Scientist: How can a small helical protein hold on to a surface where greasy and aromatic side chains lie among arginines and exposed backbone? Burying the first kind without stranding the polar groups is the problem posed by this HTH araC/xylS-type domain-containing protein from Halomonas sulfidaeris.

The target sequence is MIRRYAASLPSNADGWLAGLRDPAVGRALRLLHRDCARHWTVAELAREAGMSRTILSERFTALLGIPPMSYLTSWRMQRAASLLSAGTATLAQITDEIGYESEASFSRAFKRMTGLSPAHWRQSARHR

The starting minibinder, 63 residues long, is DLEIIKEMFANLIFMLKSELREILKNSKNGKKNRKEIREIFKSMKSVKRIFKKEIKKMEKEQQ

Computed backbone of the complex, before any changes:
């Protein structure tokens, strides 16, 4: 699987890091990280990053081991986990901030990714 | 962009931890699960090693 490609990175580290210096891939990463709430499509991301859709998918997957939209989903869940741990945002606020249409779909994706419901995750953080 | 790189590496570790959780949830069997678990830990180790090298390199270039 593509994450096993990441496991082989020690033997190919210079080539891997050179991909990070690709300005268009770097721009795509910046867009996803700074505007994760936007309802991105691969076509829109590619256009804004200055690449064709095919080239973006190929280069992004080659570099990071997963497609851009899967990477975005993971980043959204990581941001949600941080907001939940901070303890101040409501589920509705978090849902809006990460670009999910409903609390239900957010909660399902979060539990699938982390193994805990958002409420359980927040409760777990309080014991730290 | 140092902050984006830090966030990217954190996200990669987050994804690998998610994969580990799925393997542990879906299987309690012996040999096959241990190989997959080992591969994920190896991947996390590799990502952390590369991250440390890249961060040190970028910090040097800023000076």
């Amino acid at each position: 699987m593509i994450r096993r490609y990441a496991a082989s990175l020690p033997s190919n580290a210079d080539g891997w890091l050179a991909g990070l210096r690709d300005p268009a891939v770097g721009r795509a990463l910046r867009l996803l990280h700074r505007d994760c709430a936007r309802h991105w499509t691969v076509a829109e991301l590619a256009r804004e990053a200055g690449m064709s859709r095919t080239i973006l998918s190929e280069r992004f997957t080659a570099l990071l081991g997963i497609p851009p939209m899967s990477y975005l989903t993971s980043w959204r869940m990581q941001r949600a986990a941080s907001l939940l741990s901070a303890g101040t945002a409501t589920l509705a606020q978090i849902t809006d901030e990460i670009g999910y249409e409903s609390e239900a779909s957010f909660s399902r994706a979060f539990k699938r990714m982390t193994g805990l419901s958002p409420a359980h995750w927040r409760q777990s953080a309080r014991h730290r | 962009d140092l902050e984006i790189i830090k966030e990217m590496f954190a996200n990669l570790i987050f994804m690998l931890k998610s994969e580990l959780r799925e393997i542990l949830k879906n299987s309690k069997n012996g040999k096959k699960n241990r190989k997959e678990i080992r591969e994920i830990f190896k991947s996390m180790k590799s990502v952390k090693r590369i991250f440390k090298k890249e961060i040190k390199k970028m910090e040097k270039e800023q000076q």

Colleague: All the structures and binding changes here come from computation, not measurement. The binder has two helices, and the first makes most of the contacts. Each trial is compared with the baseline, the best design up to that point.

Scientist: What does E7I do, in the binder's first helix?

Colleague: Predicted affinity is lower. E7 hydrogen-bonds to target H33, forms a salt bridge with R34 and rests against W75. Isoleucine touches H33 and W75 but makes neither polar link, and binder N11 also loses W75. The branched side chain may disturb the local fit.

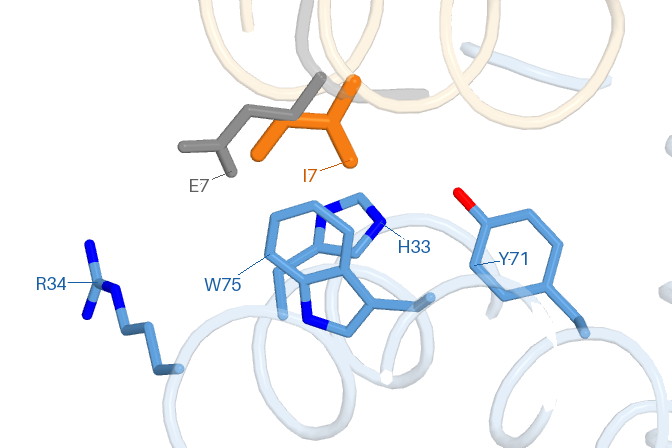
E7I is shown with the old side chain in gray, the new one in orange, and target H33, R34, Y71 and W75 in blue. Here and below, any dashes link polar atoms that lie close in one sampled model; the discussion ignores those that don't recur across predictions.

Scientist: And E36R with S43A, in the second helix?

Colleague: The pair comes out ahead in the prediction and becomes the baseline. E36 has no steady partner, whereas arginine hydrogen-bonds to the backbone of target R3 and lies against R4, despite their like charges. Position 43 shifts from target A7 to A6. Either substitution could be responsible.

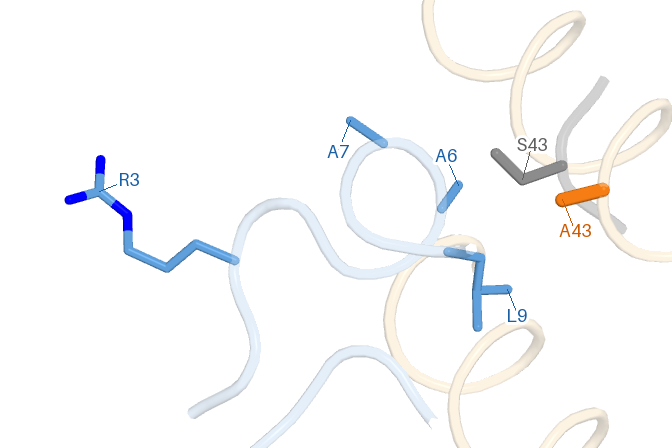
S43A is shown near target R3, A6, A7 and L9.

Scientist: What about E7D with K57E?

Colleague: Predicted affinity is about the same, so the baseline stays. The shorter aspartate touches target H33 and W75 but loses the hydrogen bond. K57E removes a positive charge near target R21, yet the glutamate hardly reaches that arginine.

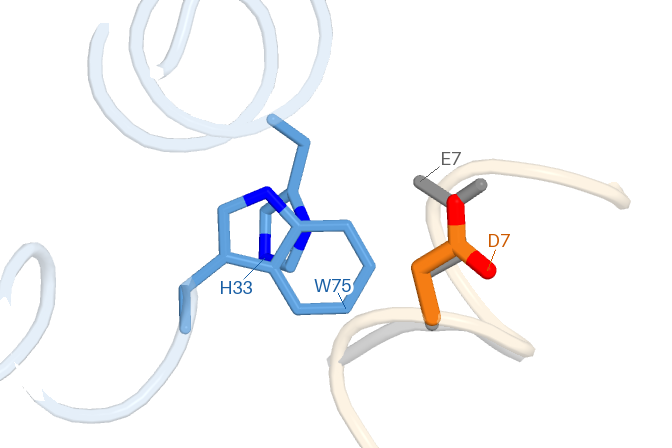
E7D is shown beside target H33 and W75.

Scientist: How do D1Q and F14H fare together?

Colleague: They fall far behind in the prediction, and the binder shifts position. Binder F14 nestles among target M77, Q78, A81, M113 and T114, and histidine keeps only Q78. Q1 also gives up a salt bridge to target R34. A smaller, polar ring probably suits that largely nonpolar pocket poorly, though the two effects aren't separated.

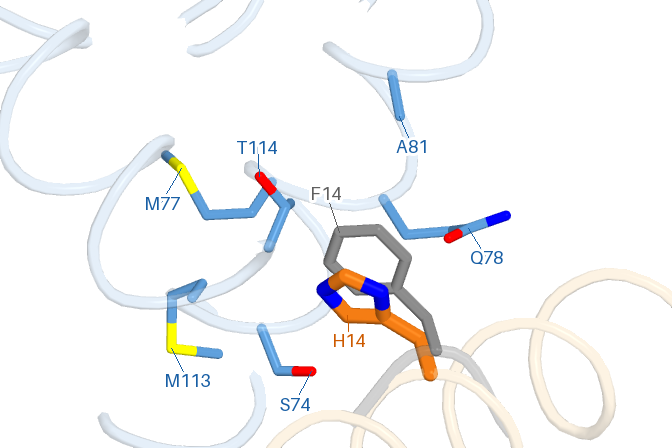
F14H is shown with target M77, Q78, A81, M113 and T114.

Scientist: Does L16M change anything?

Colleague: The prediction is essentially level. Methionine covers the same target residues as leucine, Y5, A6 and L9, so either nonpolar chain seems adequate.

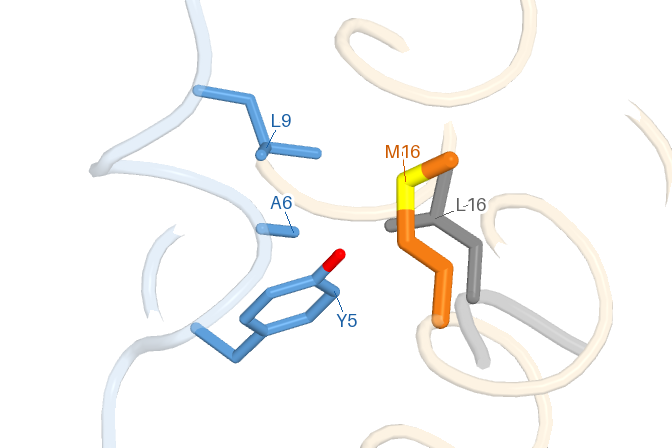
L16M is shown against target Y5, A6 and L9.

Scientist: Suppose F14I is combined with L16Q.

Colleague: Predicted affinity is far lower, and the binder can't be placed with confidence. That leaves no new contacts to interpret. Taking the ring from the pocket by target M77, or putting an amide against target L9, could each weaken the packing.

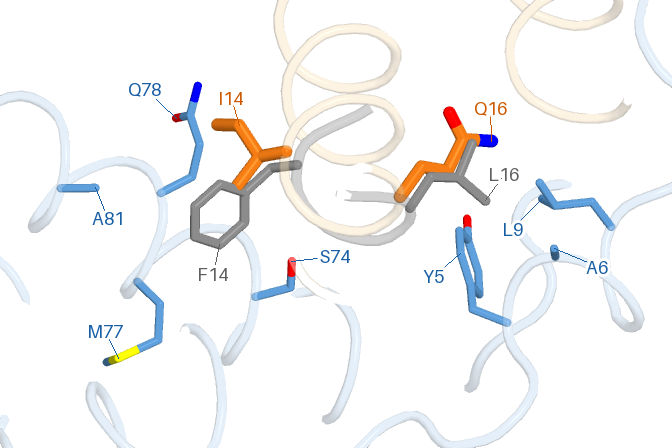
F14I and L16Q are laid onto the earlier design's pose, near target Y5, L9, M77 and Q78.

Scientist: What happens with M15A?

Colleague: It comes out behind in the prediction. Binder M15 reaches target I2, Y5, I66, Y71 and S74, while alanine only grazes Y5 and S74. The long side chain apparently fills space that a methyl group leaves empty.

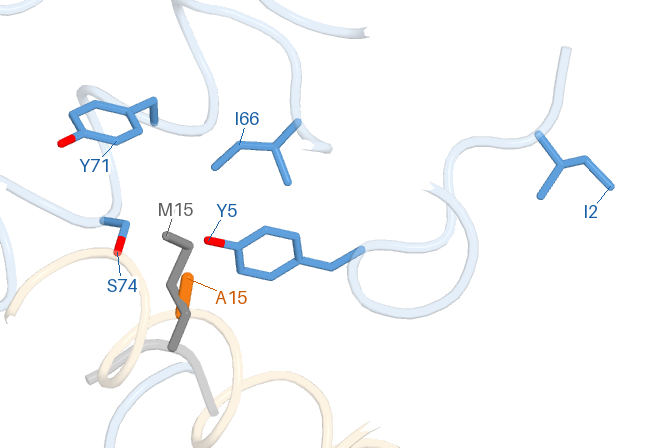
M15A is shown among target I2, Y5, I66, Y71 and S74.

Scientist: And N11R, a turn earlier on that helix?

Colleague: Predicted affinity is much lower, with no reliable arrangement of the complex. Binder N11 sits against target Y71, S74 and W75 and hydrogen-bonds to S74. I infer that a long, charged side chain is hard to accommodate there.

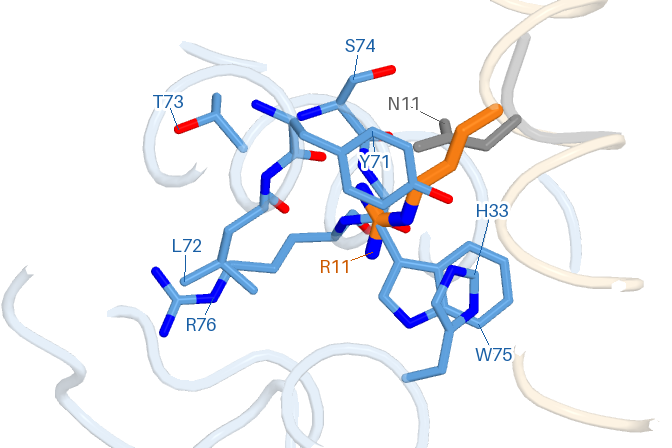
N11R is laid onto the earlier design's pose, near target Y71, S74 and W75.

Scientist: What does E54Y bring to the second helix?

Colleague: Predicted affinity hardly moves. The glutamate touches target L20, and tyrosine adds L17. Elsewhere binder L12 and M15 lose some packing while M8 gains some, so the extra ring gives no evident net benefit.

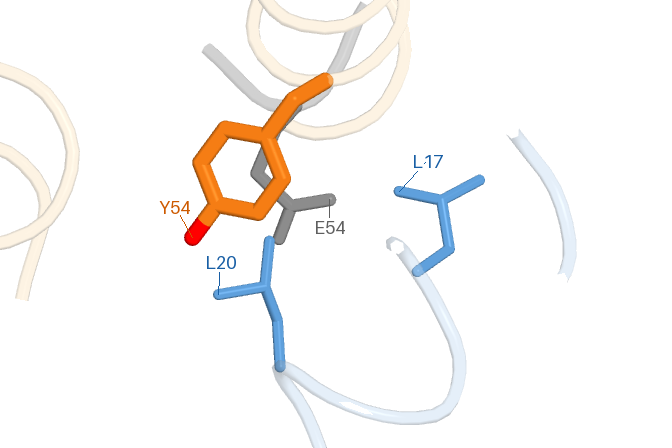
E54Y is shown beside target L17 and L20.

Scientist: How about S18N?

Colleague: Predicted affinity is higher, and this becomes the baseline. Serine already touches target M113 and hydrogen-bonds to its backbone. Asparagine keeps both interactions and reaches T114 too, while binder R21 gains target L116. A slightly larger polar group seems to cover more surface while still satisfying the backbone.

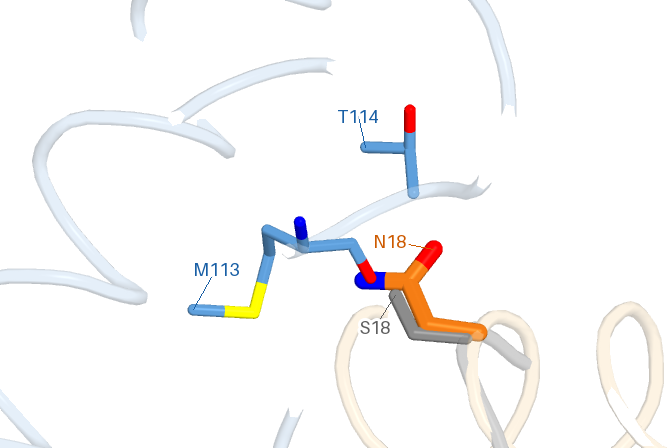
S18N is shown with target M113 and T114.

Scientist: What follows from L12I with E19N?

Colleague: They come out about even in the prediction. I12 keeps target W16 but loses L64. Binder E19 hydrogen-bonds to the backbone of target R4, Y5 and A6, whereas asparagine merely touches A6. The contacts don't explain why those losses cost so little.

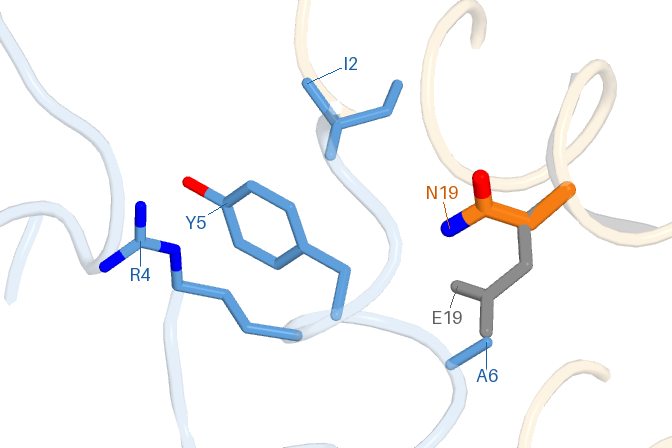
E19N is shown near target I2, R4, Y5 and A6.

Scientist: What does N11L do?

Colleague: It comes out ahead in the prediction and is carried forward. Leucine gives up asparagine's hydrogen bonds to target S74 and the W75 backbone, but keeps the packing against Y71, S74 and W75 and adds W16 and Q78. Binder I4 and I5 also gain target L20. Taken with the arginine result, this suggests that the aromatic surroundings favor a moderately sized nonpolar side chain.

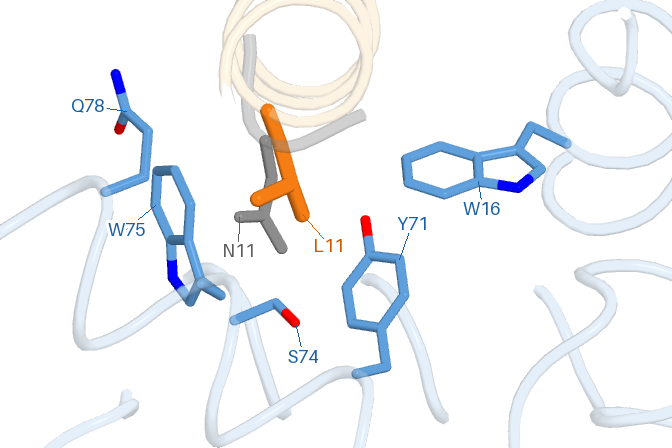
N11L is shown among target W16, Y71, S74, W75 and Q78.

Scientist: On that baseline, what about E7A?

Colleague: Predicted affinity is practically unchanged. Alanine retains target W75 and drops the hydrogen bond to H33, so that bond appears dispensable here. Isoleucine's earlier setback may reflect its shape, or the different baseline.

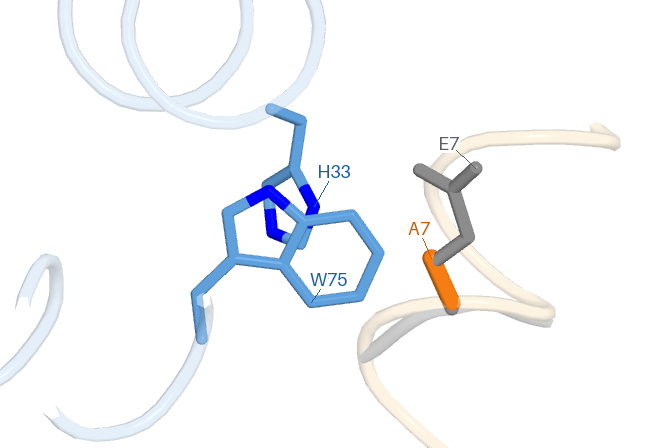
E7A is shown beside target H33 and W75.

Scientist: And M8W together with L12Y?

Colleague: Predicted affinity is lower. W8 touches target W16 and L20 just as methionine does, while Y12 keeps W16 and trades A13 for L9. Binder I5 and F51 both lose target L17, and F51 loses A13 too. One or both rings may be too bulky to let the helices settle.

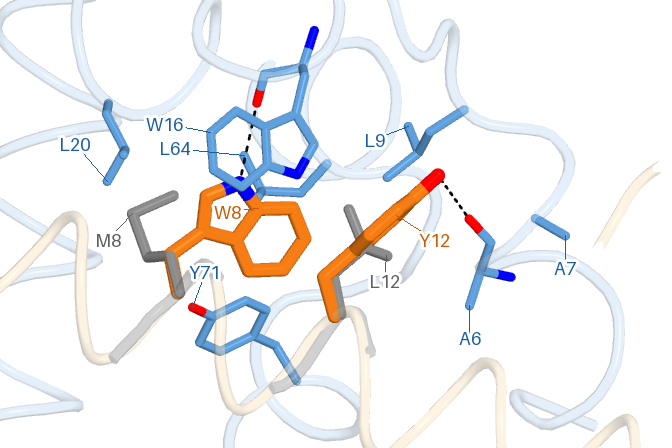
M8W and L12Y are shown near target L9, W16, L20 and Y71.

Scientist: How does I4L do with I50V?

Colleague: The pair roughly ties with the baseline in the prediction. L4 keeps isoleucine's partners, target L20, R30 and H33, and V50 still meets target A13. Both substitutions preserve the nonpolar character.

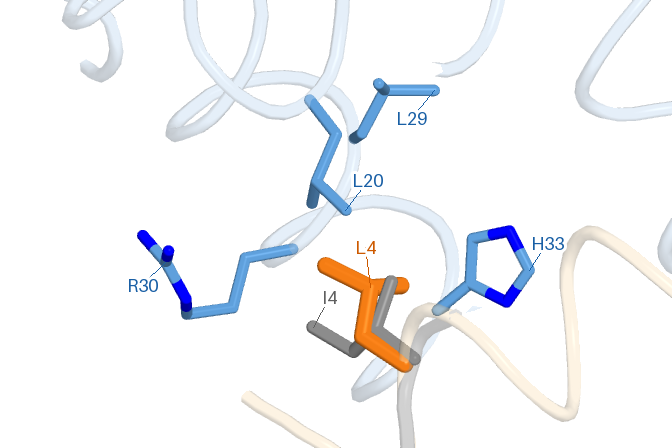
I4L is shown with target L20, L29, R30 and H33.

Scientist: And I50V alone?

Colleague: Again, predicted affinity is about the same. Valine reaches target A13 as isoleucine does, so the extra carbon seems to add little.

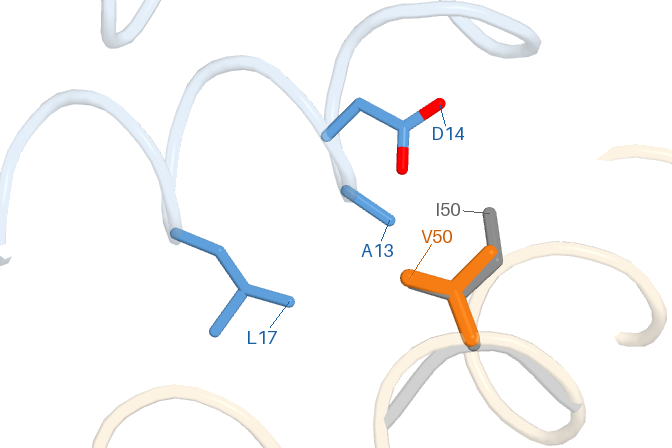
I50V is shown near target A13, D14 and L17.

Scientist: What about F14Y with R36E?

Colleague: The combination lands far behind in the prediction, and no trustworthy binding position emerges. In the baseline, F14 is surrounded by target M77, Q78, A81, T114 and W121, while R36 only brushes target A6. I suspect the added hydroxyl fits the pocket poorly, but the charge reversal could contribute.

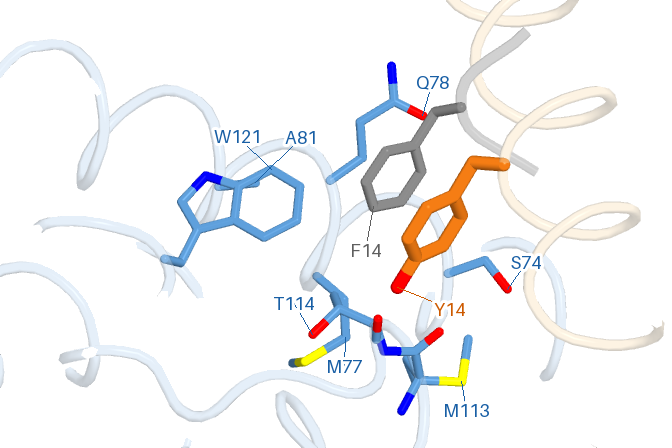
F14Y is shown with target M77, Q78, A81, T114 and W121.

Scientist: What if I4L is paired with I5L?

Colleague: There is no clear change in predicted affinity. L4 adds target L29 to its existing partners, while L5 keeps target L20 and loses L17. This patch seems to accept either isomer.

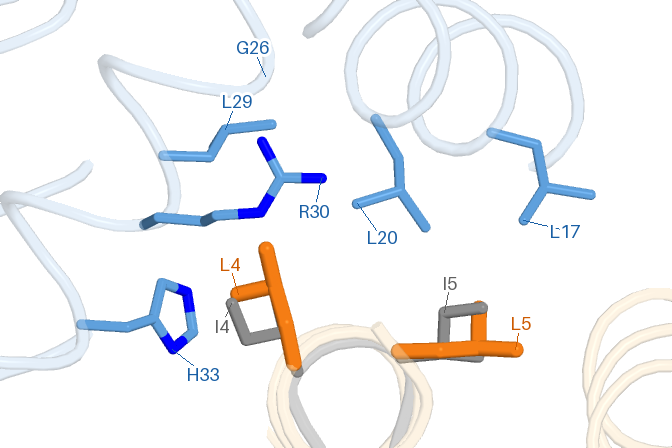
I4L and I5L are shown near target L17, L20, L29, R30 and H33.

Scientist: And D1M with K32A?

Colleague: The prediction stays about level. Binder D1 scarcely meets target R30, and methionine rests on target L20 instead. Position 32 has no steady target contact with either side chain. A new nonpolar contact at the chain's tip appears to count for little.

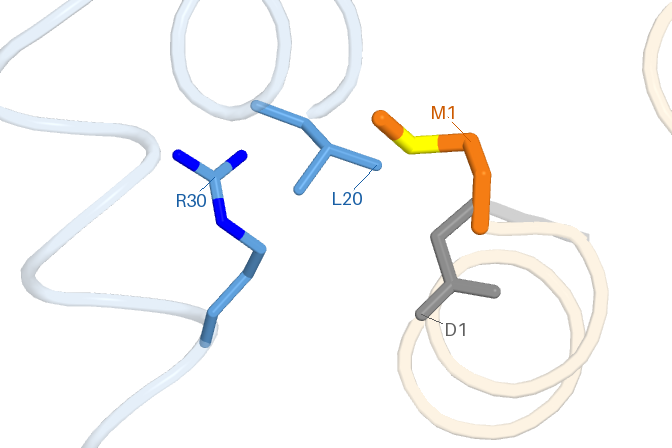
D1M is shown with target L20 and R30.

Scientist: Which design is best overall?

Colleague: The one carrying E36R, S43A, S18N and N11L. Its predicted affinity is far higher than the starting design's, and its interface is modelled with confidence.

Its sequence is DLEIIKEMFALLIFMLKNELREILKNSKNGKKNRKRIREIFKAMKSVKRIFKKEIKKMEKEQQ

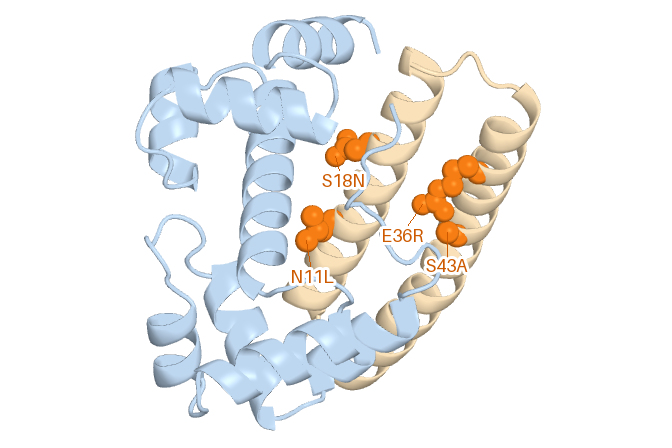
The whole final complex is shown with the target in pale blue, the binder in pale orange and the side chains that differ from the start as orange spheres.

Scientist: So what does this target want from a binder?

Colleague: The predictions favor a nonpolar face on the first helix, with polar groups meeting the target's backbone beyond it. At binder position 11 they favor leucine against target W16, Y71 and W75. Position 15 needs more reach than alanine, which methionine supplies. Phenylalanine at 14 looks worth keeping for the pocket by target M77 and A81: every variant replacing it falls far behind in the prediction, although each carries a second substitution. M8 and L12 suit target W16, and I4 and I5 cover target L20.

At the polar end, asparagine is favored over serine at 18, beside target M113 and T114, while binder R21 and K25 hydrogen-bond to the backbone of target T114 and G115. R36 and A43 are supported only as a pair. Positions 4, 5, 16 and 50 tolerate similar nonpolar side chains, and 7 accepts alanine. The predictions argue against arginine at 11, alanine at 15, isoleucine at 7, and large rings at both 8 and 12 together.